# Fitting a nanobody to the loops of a UPF0102 protein

This site poses a problem of mixed chemistry. Prolines and other nonpolar side chains lie beside acidic residues and exposed backbone, much of it in loops. A binder has to cover the greasy parts while leaving the polar groups a partner or access to water.

The target is the bacterial UPF0102 protein ENI12_03475: MKILGDRGEDAAVRFLKKKGCQIVKRNWRSQAGEVDIIAQDGETLVFVEVKSRGSGSYVSAAESVDARKQKRITRAALIYISSLKDPEGPPLVRFDVICVSGGLKPKVEEHIADAFAMDG

The starting binder is a 116-residue nanobody: QVQLVESGGGLVRTGGSLRLSCAASGSKAKNLHIKWYRQAPGLQREWIATIFGLGKFLYASSVEGRFTGSRENEETVYLYLNNLEPEDTAVYYCEVVDRKEKVAYWGQGTQVTVSS

Predicted structure:
């Protein structure tokens, strides 16, 4: 069972769709790591990490995704982009973090667009 | 505000090597995607490589294994062209996309000519 649970990710998906994104993949796995949601926002391919808010946390959602996790996500994204074999080259990419509330009816509490860069 | 200078082109024989450079100033390196394209006479531009942020590289299949990129500092990236063939003859351009400003810049290009 995932720490976040399917309900939190479902809430993030609904949120992204409301913002006009098209969902491309969920829970995509590679040898380098996983990506919770891959979405298309216009011409930008968005790789989304979904986090549940910890009790008593005062840090932003972006700060809650540590450098090791960021590296795994960006490496996984590069593998995904390579598999597209786009003759015009890769699209613009962005890495977002969505924080959801815990419990049985999670809601999106924070969306940080462009939370970190491809540094890994 | 970003200024680009490509250099390093020239005339080489088949099998030769060149090092191209793209010097980009005026923005922070972490915000930049640098793309290399080439254009032979009468053909459409062909994407050949992308450098993400601080040094992750992706190559087109047509050049993978022969071309290798590196980031030398915040303003300069290199593209090493090895085992060149006449079909690699083209003007090579770097394009910088500033992700934060969502603007693309192009350089003037550098000519690579591979003789048989």

Residues are numbered sequentially along each chain, without an antibody numbering scheme. All structures and binding changes here are computed predictions, with nothing measured. Each mutant is built on the best design so far, the current lead, and compared with it.

## CDR2 and the nonpolar patch

The first mutant is K56G. In CDR2, K56 rests against target M118 and G120, with its positive charge near target R75. Predicted binding is weaker, and the model cannot place the mutant reliably. Losing the lysine's packing, or loosening the loop, may cost more than relief from charge repulsion returns.

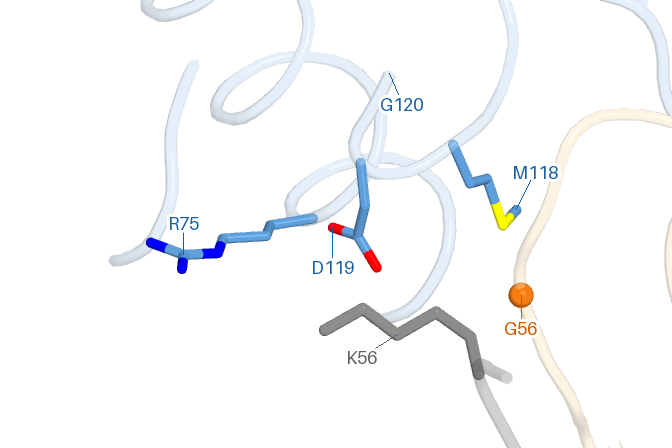
K56G near target R75, M118 and G120, with the old side chain gray, the new one orange and target residues blue. Each close-up shows one of several predicted models, with close polar atoms joined by dashes; some don't hold up in repeat predictions, and the text doesn't count them.

F52N+K56G+L58I adds changes at two more CDR2 positions. F52 lies on target P90, V93 and M118, and L58 on target L78 and P90. The calculation disfavors the combination and finds no dependable pose. Polar asparagine seems a poor substitute for a ring here, though K56G already scores as a loss alone.

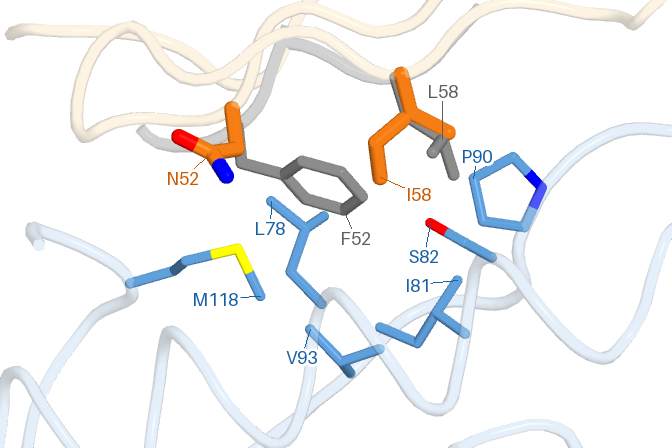
F52N and L58I overlaid on the earlier pose, near target L78, P90, V93 and M118.

L58Y puts an aromatic ring in place of the leucine touching target L78 and P90. The predicted effect is negative. With the binding geometry uncertain, there are no contacts to explain why.

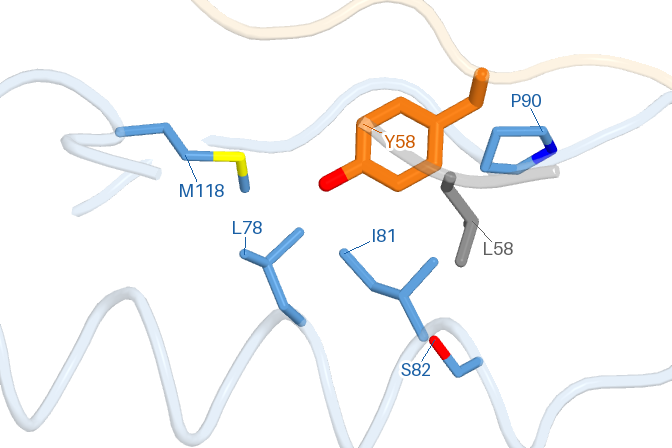
L58Y beside target L78, S82 and P90.

K35F+F52G+K56A strips back the F52 and K56 side chains and replaces CDR1's K35, which hydrogen-bonds to the backbone of target P90. This mutant is predicted to bind worse, and its placement is unclear. Phenylalanine cannot supply that bond, and the small replacements probably leave nonpolar surface uncovered.

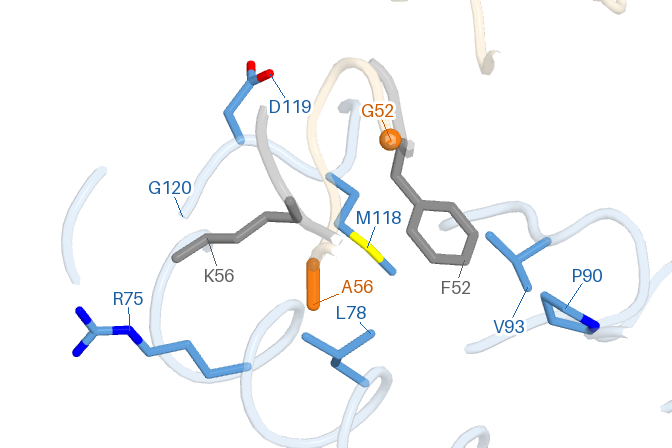
K56A and F52G overlaid on the earlier pose, near target P90, V93, M118 and G120.

F52W enlarges the ring lying on target P90, V93 and M118. The result is a predicted loss, with no trustworthy complex. Tryptophan keeps the aromatic character, so its size or shape may be the difficulty.

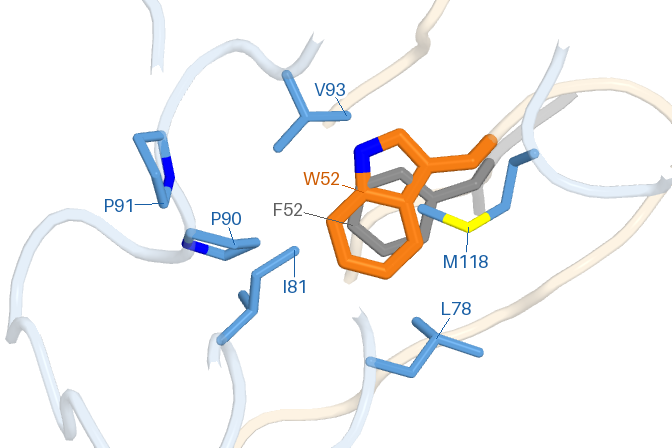
F52W among target P90, V93 and M118.

## CDR1, CDR3 and the surface around target L92

K35R+G53Y+R99E alters the lysine bonded to target P90, a CDR2 glycine that grazes target M118, and a CDR3 arginine salt-bridged to target D114. Predicted binding weakens, and no clear pose emerges. Glutamate could repel D114, but either other change might also contribute.

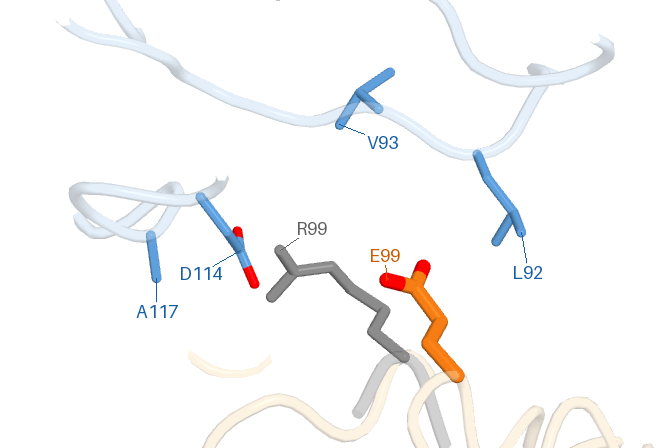
R99E overlaid on the earlier pose, near target L92 and D114.

In H33K+T50G, the outgoing CDR1 histidine sits against target L92 and V93, and the CDR2 threonine against target P90. The pair is disfavored by the calculation, which leaves its position unresolved. Adding charge beside nonpolar groups while removing a contact with the proline is a plausible cause.

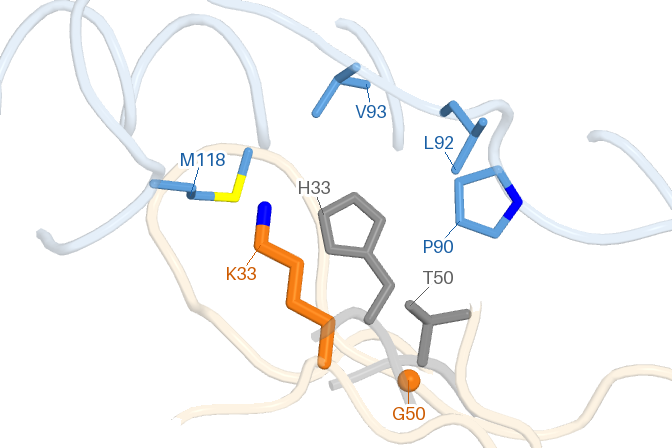
H33K and T50G overlaid on the earlier pose, near target P90, L92 and V93.

V97S+R99V changes CDR3, where V97 touches target L92 and R99 pairs with target D114. This mutant is predicted to bind better and becomes the current lead. S97 still touches L92, while V99 settles against target L92 and R94. Binder K100 now contacts D114, and binder K56 is no longer close to target R75. The new packing may outweigh the lost salt bridge, though neither change is tested alone.

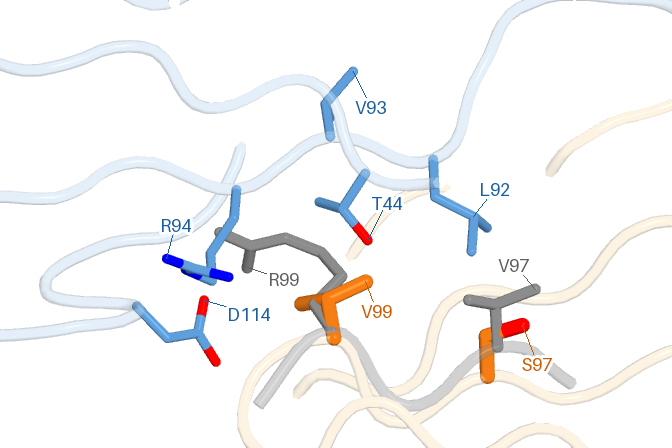
R99V and V97S near target L92, R94 and D114, with the old binder overlaid on the new pose.

T50Y+S97M+K102N enlarges the residues touching target P90 and L92, respectively, and removes a CDR3 lysine salt-bridged to target D41. The predicted effect is negative. The nanobody shifts, and none of the new residues holds a consistent contact. Binder H33 also loses its packing on target V93, as does binder L58 on P90. The bulkier side chains may not fit the original arrangement.

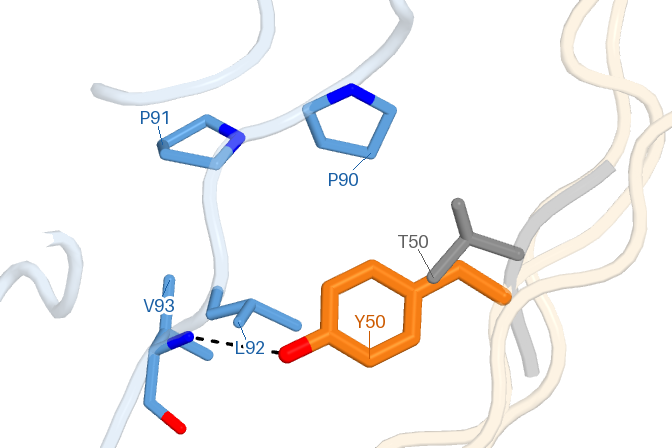
T50Y beside target P90, P91 and L92.

## CDR1 and CDR2 around target P90 and V93

K35A+F52L+L58I revisits the residues that meet target P90: K35 bonds to its backbone, while F52 and L58 lie against it. In the current lead, F52 also reaches target I81. Predicted binding is far weaker, without a credible pose. F52L and L58I preserve greasiness, which suggests that shape, the backbone bond or both matter.

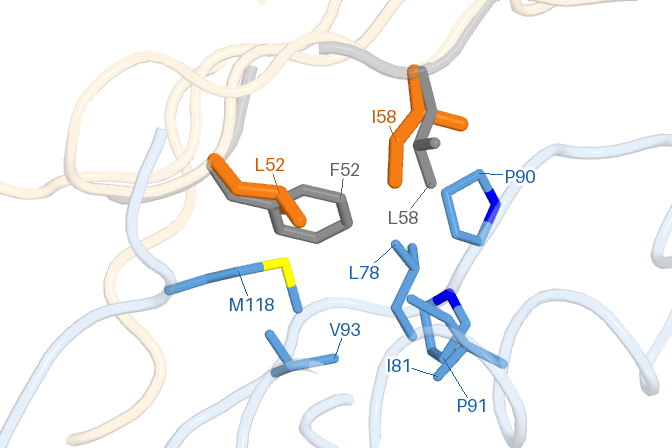
F52L and L58I overlaid on the earlier pose, near target L78, I81, P90 and M118.

K35R+F52A+L58A changes the same trio around target P90. It brings a large predicted loss, and the complex is again poorly defined. Arginine can still donate hydrogen bonds, but the alanines probably give up too much hydrophobic contact.

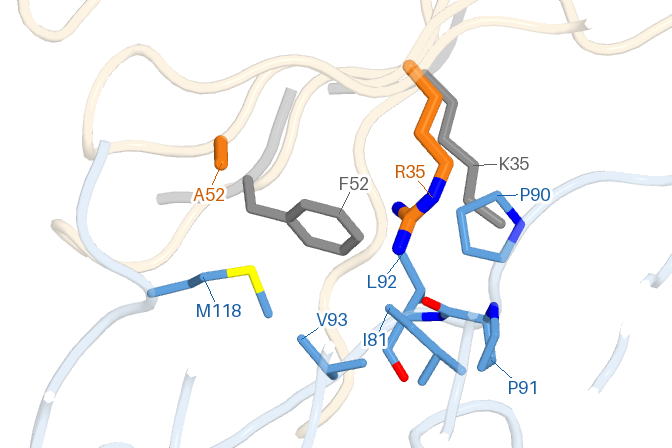
F52A and K35R overlaid on the earlier pose, near target I81, P90 and V93.

Next is H33Q+G53T+L58K. H33 packs against target L92 and V93 and bonds to the V93 backbone, G53 brushes target A117, and L58 covers target L78 and P90. The calculation disfavors this mutant. Q33 bonds to target D114 instead, T53 meets target I112, and K58 only skims A117. Binder F52 loses target I81 and binder K56 loses target M118, so CDR2 appears to have slipped on its patch.

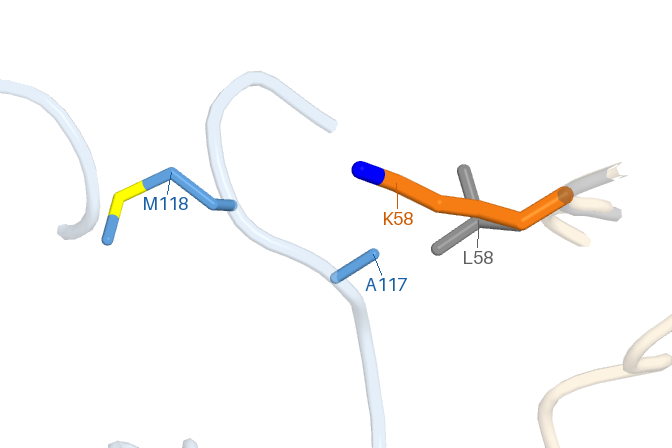
L58K near target A117 and M118, with the old binder overlaid on the new pose.

N31L+L58E replaces a CDR1 asparagine touching target A117 and the leucine on target L78 and P90. The mutant is predicted to bind far worse and cannot be positioned with confidence. A carboxylate would be costly to bury on that nonpolar surface, although N31L may share the blame.

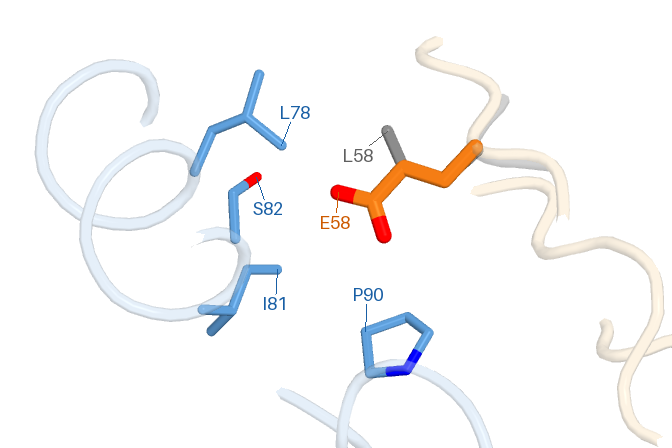
L58E overlaid on the earlier pose, near target L78, I81 and P90.

H33Q now comes alone, replacing the histidine that touches target L92 and bonds to the V93 backbone. The calculation favors it, and it joins V97S+R99V in the current lead. Q33 retains both the bond and the packing with V93. The contacts show no obvious reason for the improvement, though a flexible amide may meet the backbone more comfortably. The earlier triple mutant's predicted loss therefore probably involves G53T or L58K.

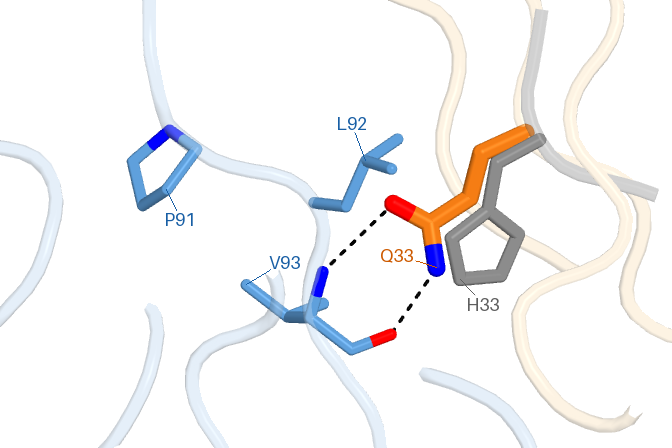
H33Q beside target P91, L92 and V93.

## The target's tail and the edges of the site

L54P+K102A changes a CDR2 leucine whose backbone hydrogen-bonds to that of target M118, along with the lysine paired with target D41. Predicted binding is weaker. P54 only grazes target M118 and D119, and A102 has no stable contact. Binder F52 gains target L78, but binder Q33 and V99 lose their packing on target V93 and R94, respectively. Proline, rigid and lacking a backbone NH, may be unable to support the bond to M118.

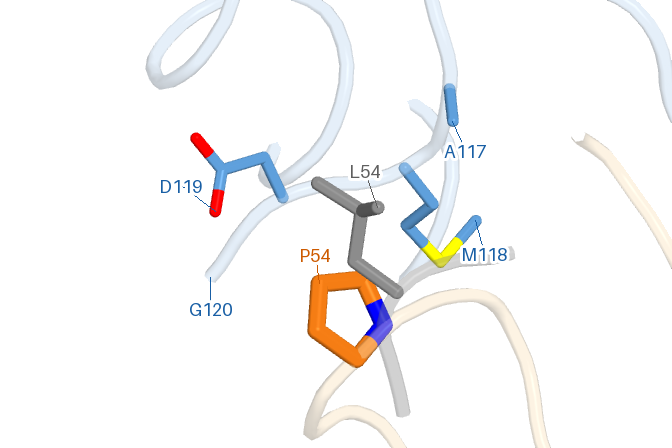
L54P beside target M118 and D119.

G53T+G55D+K56G reworks the CDR2 turn. G53 lightly touches target A117 and M118, G55 has no regular partner, and K56 lies against target L78, M118 and G120. The outcome is a predicted loss. T53 makes only glancing contacts, and neither D55 nor G56 engages the target. As with K56G alone, the missing lysine packing is a likely factor.

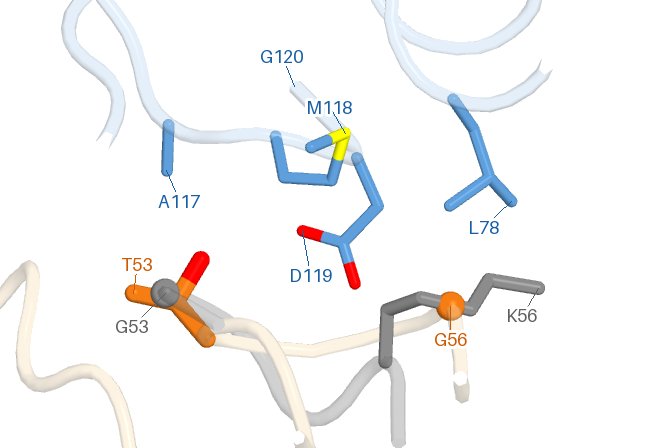
G53T and K56G near target L78, A117, M118 and G120.

L54G+E101T+K102G replaces the leucine backbone-bonded to target M118, a CDR3 glutamate with no lasting contact, and the lysine paired with target D41. The predicted effect is positive, and all three changes enter the current lead. G54 keeps the backbone bond, T101 stays free, and G102 brushes target E43, T44 and L92. Binder Q33 trades its packing on target V93 for a bond to the P91 backbone. Binder V99 leaves L92 and bonds through its backbone to T44. Smaller residues may let the loops settle into these bonds, but the credit cannot be divided.

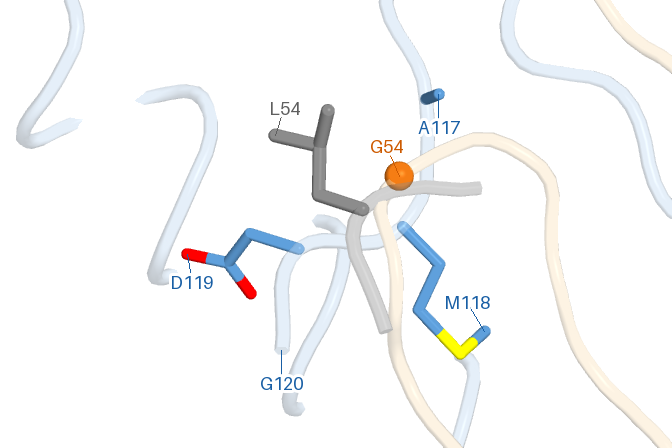
L54G beside target A117, M118 and D119.

L58Y returns in this new background, where the leucine still touches target L78 and P90. Predicted binding is about the same, so the lead keeps L58. Y58 preserves both contacts and adds a hydrogen bond to target S82, perhaps no better than one to water. Its earlier predicted loss suggests that tolerance for tyrosine depends on the rest of the binder.

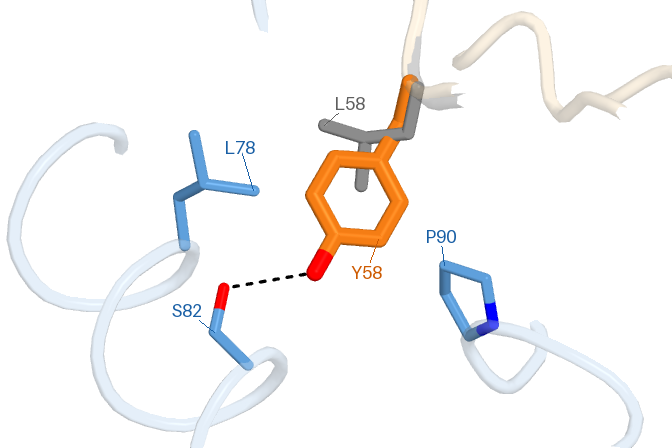
L58Y beside target L78, S82 and P90.

## The whole interface

The best design carries H33Q+L54G+V97S+R99V+E101T+K102G. It is predicted to bind far better than the start, and its interface is modelled with confidence.

Its sequence is: QVQLVESGGGLVRTGGSLRLSCAASGSKAKNLQIKWYRQAPGLQREWIATIFGGGKFLYASSVEGRFTGSRENEETVYLYLNNLEPEDTAVYYCEVSDVKTGVAYWGQGTQVTVSS

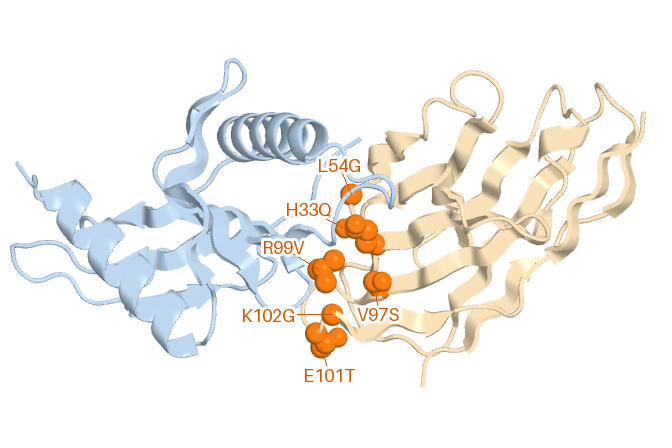
The final complex, with the target pale blue, the binder pale orange and side chains that differ from the start as orange spheres.

The predictions favor a close-fitting cover over target P90 and neighboring L78, I81, V93 and M118. Binder F52 supplies a medium-sized ring and L58 a nonpolar side chain, supported by W47 and T50, while K56 lies along target M118 and G120. At the rim, binder R45 pairs with target E88, and binder N31 and K100 meet target D114.

They also favor hydrogen bonds involving backbone: from binder K35 to target P90, from a glutamine at 33 to target P91 and V93, and between binder G54 and target M118. In CDR3, compact S97 touches target L92, and V99 packs against target V93 and R94 while bonding to T44. The salt bridges once made by binder R99 and K102 appear dispensable.

The clearest things to avoid are glycine at binder position 56 and tryptophan at 52. With less certainty, since these changes come in groups, the predictions also argue against shrinking F52, replacing K35, placing charge at 58, adding bulk at 50 or 53, and putting proline at 54.